Mutations in an antibody Fv modelled against a TIGR02444 family protein

The starting design is an antibody Fv that sits against a largely helical surface of its target, a TIGR02444 family protein from Alphaproteobacteria. All structures and binding outcomes described here are computational predictions, not measurements. Residues are numbered sequentially along each chain, not by an antibody convention.

Target sequence: MAEDYTDETVDQDASAFWAFSLALYGRDDVAEACLYLQDHLGANVNLILYLCFRWRAHQLVLSPDDLAILRAAMDHYDAAILRPLRAVRRGLKPMIGDDPDLAAAYEALKAAELSSEKAQQRRLVASGRSLGARPCDGQAQSPLAKALEDDLMPLLKDAPKDFAPKKALAMAARIADAACRMPLTHVFLSTKHA

Starting design: VH: QVQLVQSGAEVKKPGASVKVSCKASGYTFTKYYINWVRQAPGQGLEWMGWINPKSGDSNYAQKVQGRVTMTADTSTSTAYMDLRSLRSDDTAVYYCARIENRYLNGKSNGLDVWGQGTTVTVSS VL: DIVMTQTPLSLSVTPGQPASISCKSSQSFEGGPFRASIYWYLQKPGQPPQLLIYEDVNRASGVPDRFSGSGSGTDFTLKISRVEAEDVGIYYCMQLLALRLTFGQGTKVEIK

Folding the sequences together gives this model.
């Protein structure tokens, strides 16, 4: 288990996934769409980005069972690590004022949060390597959009009755469309091994 | 000394193209993205996009998407911005400015070094 | 798209008095894996912009400690504790999000 997180191939794939994620998140309205899904449905943005990365790299999707495994692990990591770090960082920021010790603490929290985001992406890459990869069936006109919708379905099922699922599905489609239009050079750089 | 030196002023007619150069010196060219920012007379700063000299990747602001191409030549440490189908509202000073590629680590000093600017005048 | 709104657009200040410039983003991006960061630039007459504040609160090298940045969520502020003649120019906030940049419309600061 620990060896999977420190494997040099995992390091290269995690670095590629991070670079892909940065490029995708900064395009079109992808950041807005991701945050909508996170804030209204509790979606994990790193998981969404991973599904995009995996599709662009290999045109492969995860089975519903494998996706559920990844989601549960990522939700646990979020609850234990990322959400507490974000809460402390957000709470500290308005308190800084002219205090140099709090300013230094804020910078350290930003660095810790960033490293923890990268660690979540490494865990996705490592876990996804060991899960079944299979070709997307040709049923959907947009296979990536369908994969993102499948990630959202459990969250939509648990949403309040008056929640508007059409907007959430439109956000997923926007993310998928942006990911499909990314240059192949990002994908090749993302998946190459030394 | 870190420097970005841009090509000289251009006067163009509507429908033409312009290509502005930005030569970098005093630092490792491939460690920084080159951004292009323009400023119409009496107006504010408008981000146009960037080029990553290491990978050749670029990203453009929606307003100029389809009309702009940004490139970099690592052998001469020079970035280029090619704006096509010029209109009179493209009249502006065009700046290149670098941003550290360490954004992959989640931190950035922003646009820390700017070129001197290149005036492009588009008149009928 | 993200919009950065500065207020005021123009400021006339007596030397030695404080000044405050507000910058508001159309949406908060503090909750995602790639957080937005705020930068402040000064463009003096006839010059390209120069960096004052990076990553919300950090002064760039050589910037006097009378300049400070603050804010969170969608609301950000640049303060100048004592305005000096050399501080004249147009101040811009800028948001950086995953290498995408958005400038505010600028605030012209003048001396009375």
């Amino acid at each position: 288990m620990a060896e999977d997180y420190t494997d040099e191939t995992v390091d290269q794939d995690a670095s590629a996934f991070w670079a892909f994620s940065l490029a995708l998140y900064g395009r079109d309205d992808v950041a807005e769409a991701c945050l909508y899904l996170q804030d209204h449905l509790g979606a994990n943005v790193n998981l969404i980005l991973y599904l995009c990365f995996r599709w662009r790299a290999h045109q492969l999707v995860l089975s519903p069972d494998d996706l559920a495994i990844l989601r549960a692990a990522m939700d646990h990591y979020d609850a234990a690590i990322l959400r507490p770090l974000r809460a402390v960082r957000r709470g500290l920021k308005p308190m800084i004022g002219d205090d140099p010790d709090l300013a230094a603490a804020y910078e350290a929290l930003k660095a810790a949060e960033l490293s923890s985001e990268k660690a979540q992406q490494r865990r996705l890459v490592a876990s996804g390597r060991s899960l079944g990869a299979r070709p997307c069936d040709g049923q959907a006109q947009s296979p990536l959009a369908k994969a993102l919708e499948d990630d959202l379905m459990p969250l939509l099922k648990d949403a309040p009755k008056d929640f508007a699922p059409k907007k959430a599905l439109a956000m997923a489609a926007r993310i998928a469309d942006a990911a499909c239009r990314m240059p192949l050079t990002h994908v090749f750089l993302s998946t190459k091994h030394a | 000394q870190v420097q970005l030196v841009q090509s000289g002023a251009e006067v163009k007619k509507p429908g033409a193209s312009v290509k502005v150069s930005c030569k970098a010196s005093g630092y490792t060219f491939t460690k920084y993205y080159i951004n292009w920012v323009r400023q119409a007379p009496g107006q504010g700063l408008e981000w146009m996009g960037w080029i990553n000299p290491k990978s050749g990747d670029s990203n453009y602001a929606q307003k100029v998407q389809g009309r702009v191409t940004m490139t970099a030549d690592t052998s001469t440490s020079t970035a280029y911005m090619d704006l096509r189908s010029l209109r009179s509202d493209d009249t502006a000073v065009y700046y290149c400015a670098r941003i550290e590629n360490r954004y992959l680590n989640g931190k950035s000093n922003g646009l820390d070094v700017w070129g001197q600017g290149t005036t492009v005048t588009v008149s009928s | 798209d993200i919009v950065m709104t500065q207020t005021p657009l123009s400021l006339s200040v007596t030397p030695g008095q404080p000044a405050s410039i507000s910058c508001k983003s159309s949406q908060s991006f503090e909750g995602g894996p790639f957080r937005a960061s705020i930068y402040w630039y000064l463009q003096k007459p006839g010059q390209p912009p120069q960096l004052l504040i990076y990553e919300d609160v950090n002064r760039a090298s050589g910037v006097p400690d009378r300049f400070s940045g603050s804010g969170s969520g969608t609301d950000f502020t640049l303060k100048i504790s004592r305005v000096e003649a050399e501080d004249v120019g147009i101040y811009y906030c800028m948001q950086l999000l995953a290498l995408r940049l958005t400038f505010g419309q600028g605030t012209k600061v003048e001396i009375k």

CDR-L1 supplies much of the initial interface. Light F34 lies against target W18, S21, L22 and Y25, and light F29 against target A31, E32 and L35. Acidic light-chain residues pair with target K93 and K110, while CDR-H3 reaches target W18, L22 and E107. The starting design serves as the parent sequence until a variant improves on it.

The first trial combines heavy D57→E + heavy L104→F + light G31→V. Heavy D57 contacts target R27 and H186, heavy L104 meets target W18 and K118, and the light G31 backbone hydrogen-bonds to target Q38. With these mutations in place, predicted binding is much weaker than for the parent sequence. Heavy E57 loses the salt bridge to target R27, heavy F104 adds contact with target L22, and light V31 settles among target Y25, C34, L35 and V45. The lost bridge or a displaced CDR-L1 could be responsible, but the effects cannot be separated.

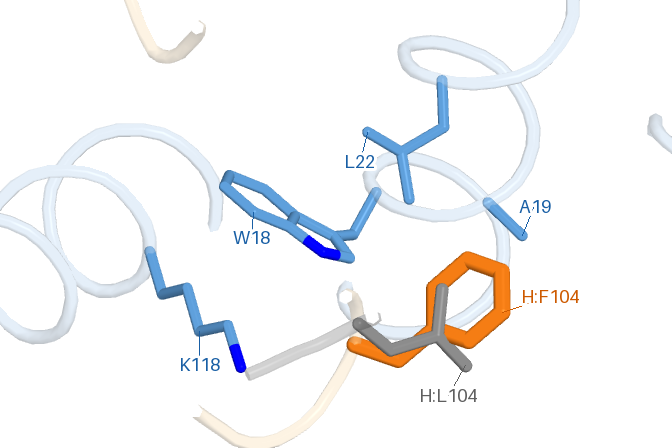
Heavy L104→F beside target W18, A19, L22 and K118, with the old side chain in gray, the new one in orange and target residues in blue. Only one of the repeated predictions is pictured each time, with dashes for its possible hydrogen bonds; the text goes by what most predictions agree on, which may be fewer bonds.

Light A98→K replaces a small CDR-L3 side chain resting on target Y25. In silico, this is a large downgrade in binding. The variant cannot be placed reliably, so its contacts are unknown. A long, charged side chain may not fit where a methyl group meets the aromatic ring.

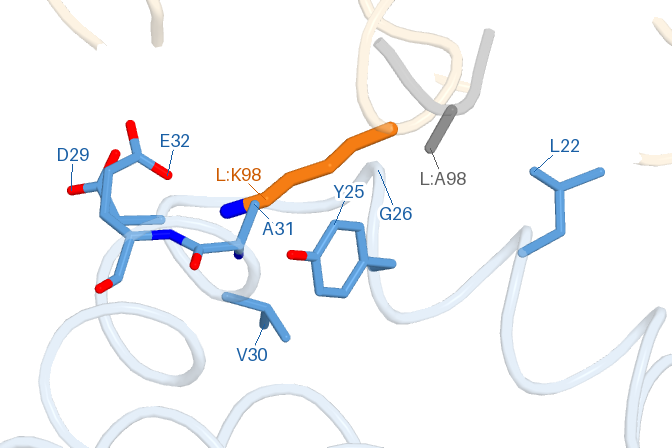
Light A98→K, overlaid on the parent pose, near target L22, Y25, G26 and D29.

Light G31→F adds a ring at the glycine whose backbone bonds to target Q38. The prediction is a severe loss for binding. Light F31 lies against target L35 and Q38, the backbone bond passes to light G32, and light P33 leaves target Y25. This suggests that the loop shifts unfavorably to accommodate a hydrophobic side chain.

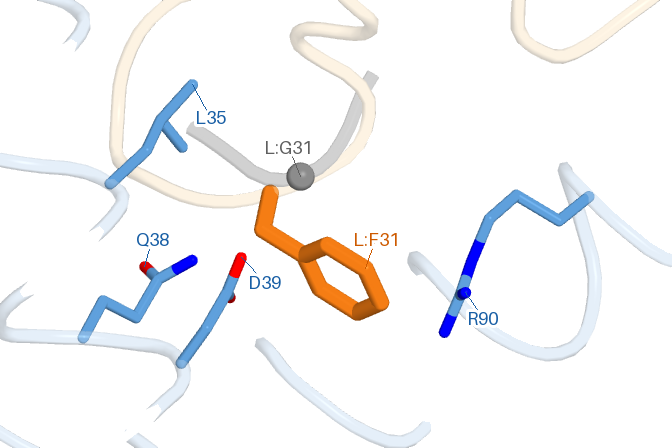
Light G31→F with target L35, Q38, D39 and R90.

The next trial is heavy Y103→F + light F29→W + light G31→F. Heavy Y103 touches target L22, light F29 covers target A31, E32 and L35, and light G31 bonds to target Q38. Against the parent sequence, the combination is predicted to make a far poorer binder. Heavy F103 and light W29 keep the same partners, while light F31 now lies against target R90. Light G31→F is damaging alone and could account for the result, leaving the other mutations unresolved.

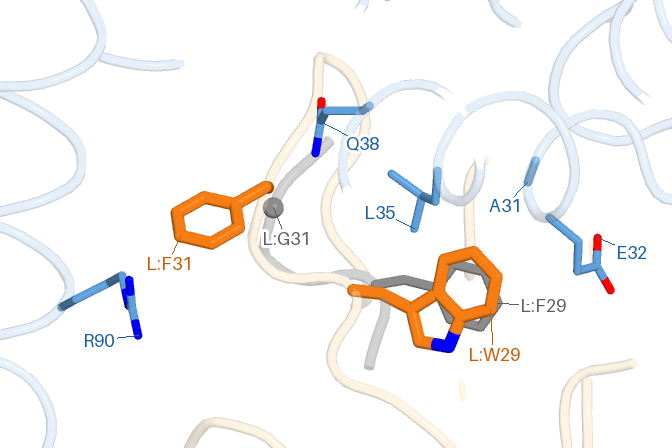
Light F29→W + light G31→F with target A31, E32, L35, Q38 and R90.

Heavy K107→R + light G32→T + light F34→Y alters a salt bridge to target E107, a glycine that grazes target Y25, L35, Q38 and R86, and the ring set against target W18, S21, L22 and Y25. Modelled binding is far weaker than for the parent sequence, and no dependable pose emerges. Threonine could restrict the loop, or the tyrosine hydroxyl could suit its mostly nonpolar surroundings poorly, but neither explanation is tested alone.

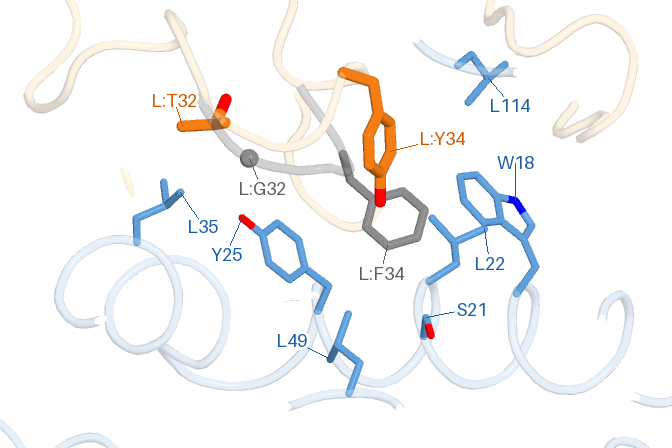
Light F34→Y + light G32→T, overlaid on the parent pose, near target W18, S21, L22, Y25 and L35.

Light P33→K changes a CDR-L1 proline that contacts target Y25 and V45. The computed outcome is a major downgrade. The lysine keeps those partners, reaches target L49, hydrogen-bonds to target N46 and forms a salt bridge with target E117, while light F29 loses target A31 and E32. The added contacts do not explain the decline. Proline may hold the loop in a useful shape, and partly burying a charge may be costly.

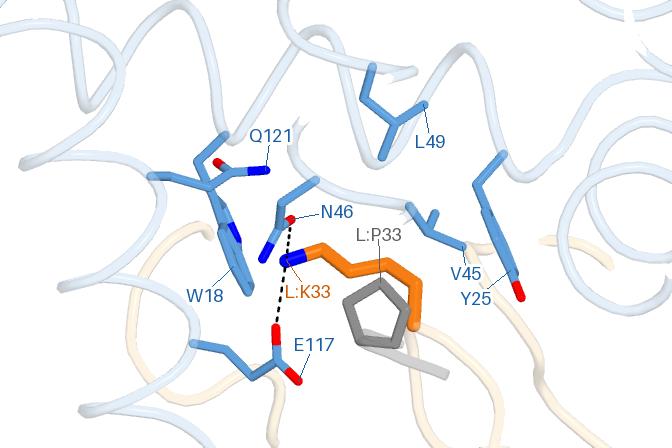
Light P33→K with target Y25, V45, N46, L49 and E117.

The following trial combines light R35→P + light N58→L + light L96→P. Light R35 lies against the similarly charged target R89, light N58 hydrogen-bonds to target E107, and light L96 has no consistent target contact. The models indicate a gain for binding, and this variant becomes the parent sequence. Light L58 nestles against target I96, A103, Y106 and E107, while neither proline contacts the target steadily. Light I2 and Q27 engage target E32, and heavy D57 and S58 release target R27. Relief of charge repulsion and better nonpolar packing are both plausible causes, though no single mutation can be credited.

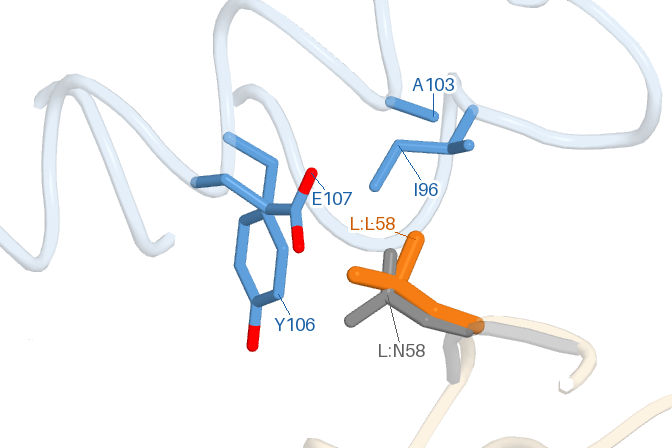
Light N58→L with target I96, A103, Y106 and E107, the earlier binder overlaid on the new pose.

Light E55→W replaces the CDR-L2 glutamate that forms a salt bridge with target K110. It is predicted to leave a poorer binder than the new parent sequence. The indole lies against target E107 and K110, but the bridge is gone and light D1 and I2 lose their hold on target E32. Aromatic contact apparently does not substitute for charge pairing here.

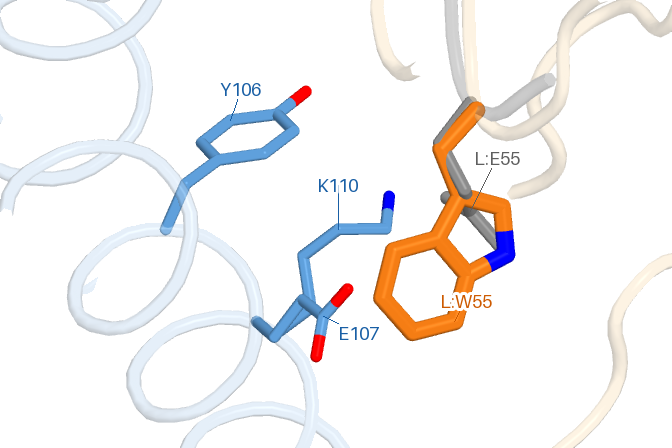
Light E55→W with target Y106, E107 and K110.

Light G31→D changes a glycine that now only brushes target Y25, L35 and Q38. With this mutation, predicted binding is stronger than for the parent sequence, and it is carried forward. Light D31 rests against target R86 and forms salt bridges with target R89 and R90, and light E30 also engages target R89. These gains appear to outweigh the proximity of target E113 and the loss of light P33 contacts with target W18 and L49. A carboxylate complements the arginine cluster as valine and phenylalanine cannot, although those were tried in the earlier background.

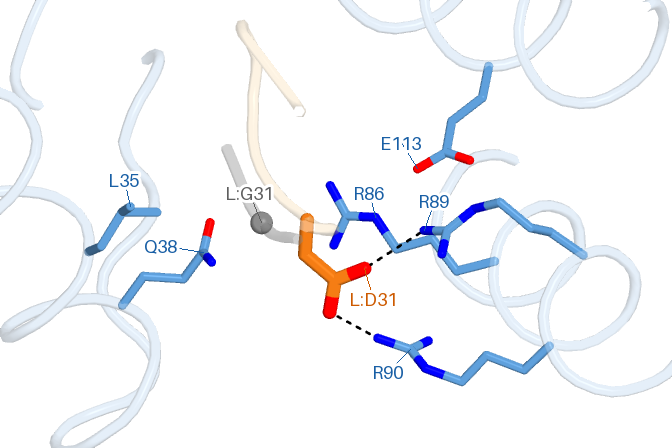
Light G31→D with target Q38, R86, R89, R90 and E113.

Light S37→D replaces a CDR-L1 serine that hydrogen-bonds to target K110. In silico, binding is essentially unchanged, so serine is retained. The aspartate forms a salt bridge with that lysine, but like charges also approach: heavy R102 nears target K110, and light E55 nears target E107. These effects may cancel, and the lysine already has an acidic partner in light E55.

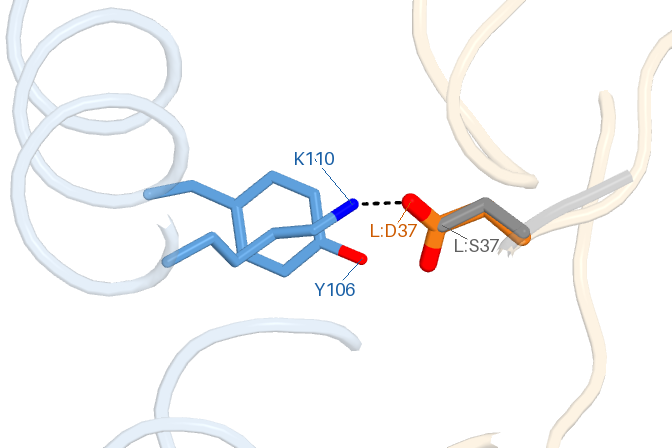
Light S37→D with target Y106 and K110.

Light F34→W enlarges the ring that contacts target W18, S21, L22 and Y25. The modelled result is a loss for binding. Tryptophan keeps these partners and adds target L49, but heavy Y103 loses its backbone bond to target K118, and light E30 exchanges its salt bridge with target R89 for one with target K93. The larger ring probably fits less well and nudges the surrounding loops.

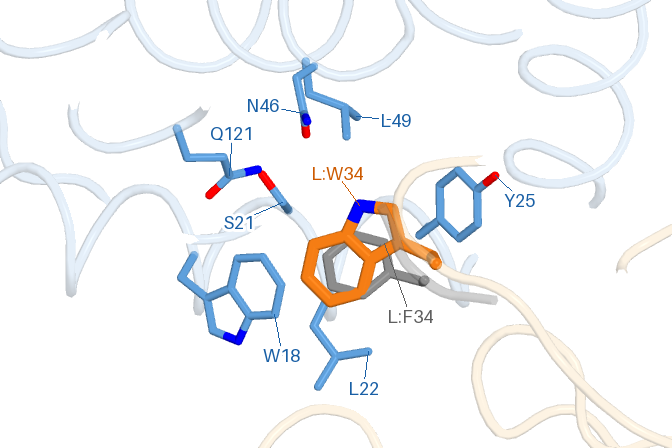
Light F34→W with target W18, S21, L22, Y25 and L49.

Another trial combines heavy Y103→R + heavy G106→D + light F34→L. Heavy Y103 touches target L22 and bonds through its backbone to target W18 and K118, heavy G106 skims target A111 and L114, and light F34 occupies the site beside target Y25. The variant is predicted to be a poorer binder than the parent sequence. Heavy R103 keeps target L22 but loses the backbone bonds, heavy D106 meets target A111, and light L34 retains the phenylalanine's partners. The light E30 bridge to target R89 also disappears. Lost bonds or looser filling by leucine could each contribute.

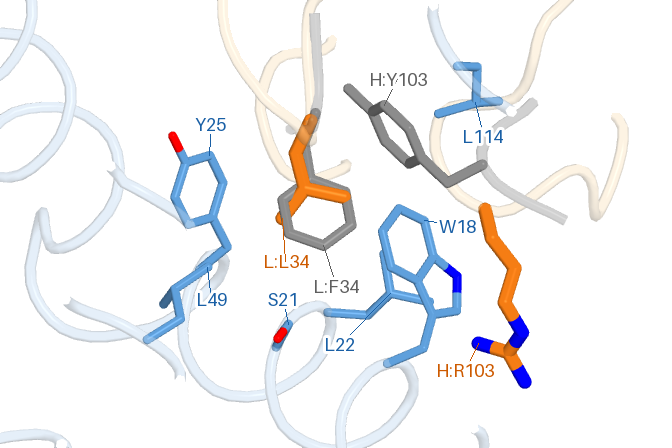
Light F34→L + heavy Y103→R with target W18, S21, L22, Y25 and L114.

Light D31→S substitutes a neutral side chain for the aspartate that engages target R86, R89 and R90. Computed binding is weaker than for the parent sequence. Serine still touches target R86 and hydrogen-bonds to target Q38, but the position's salt bridges vanish, as does that between light E30 and target R89. This supports the inference that negative charge matters here, beyond small size or polarity.

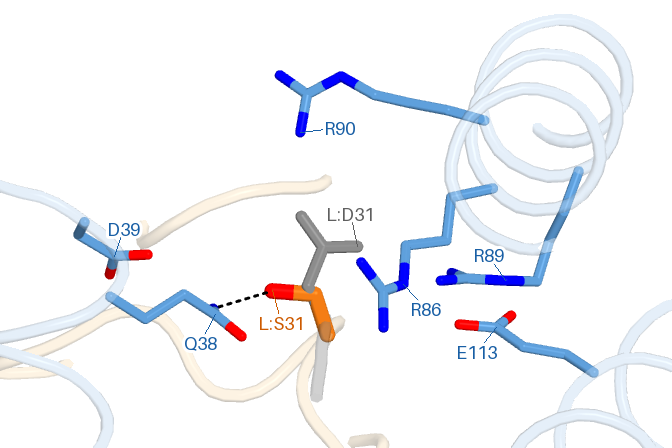
Light D31→S with target Q38, R86, R89, R90 and E113.

Heavy R102→Q changes a CDR-H3 arginine in marginal contact with target K110 and L114. In silico, it makes little difference to binding, and the parent sequence stands. Glutamine only grazes target L114, consistent with a peripheral position.

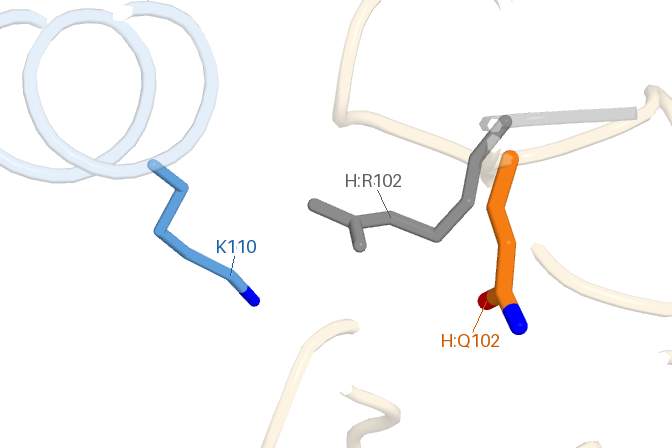
Heavy R102→Q near target K110.

The best design overall carries light G31→D + light R35→P + light N58→L + light L96→P, with the heavy chain unchanged. It is predicted to bind far better than the starting design, and its interface is modelled with confidence.

Final design: VH: QVQLVQSGAEVKKPGASVKVSCKASGYTFTKYYINWVRQAPGQGLEWMGWINPKSGDSNYAQKVQGRVTMTADTSTSTAYMDLRSLRSDDTAVYYCARIENRYLNGKSNGLDVWGQGTTVTVSS VL: DIVMTQTPLSLSVTPGQPASISCKSSQSFEDGPFPASIYWYLQKPGQPPQLLIYEDVLRASGVPDRFSGSGSGTDFTLKISRVEAEDVGIYYCMQPLALRLTFGQGTKVEIK

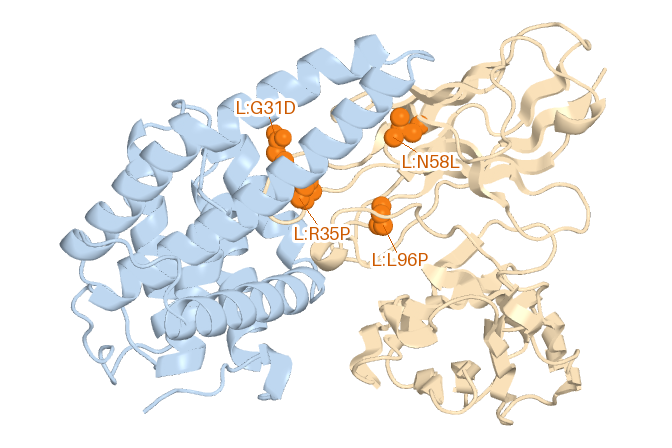
The final complex, with the target in pale blue, the binder in pale orange and side chains that differ from the start as orange spheres.

For this target, the predictions favor a closely fitted nonpolar core flanked by acidic side chains. The core is best served by phenylalanine at light 34 against target W18, S21, L22 and Y25, with proline at light 33 and small alanine at light 98. Heavy Y103 adds packing and backbone bonds alongside. Carboxylates at light 30 and 31 suit target R89 and R90, while those at light 55 and 56 pair with target K110 and K93. Leucine at light 58, facing target A103 and E107, and prolines at light 35 and 96 are supported only as a set.

The predictions disfavor hydrophobic or neutral replacements for the acid at light 31, lysine at light 33 or 98, and tryptophan at light 34 or 55. A further acid at light 37 or glutamine at heavy 102 brings no expected benefit. Additional contacts alone are a poor guide here, since several variants gain them while predicted binding falls.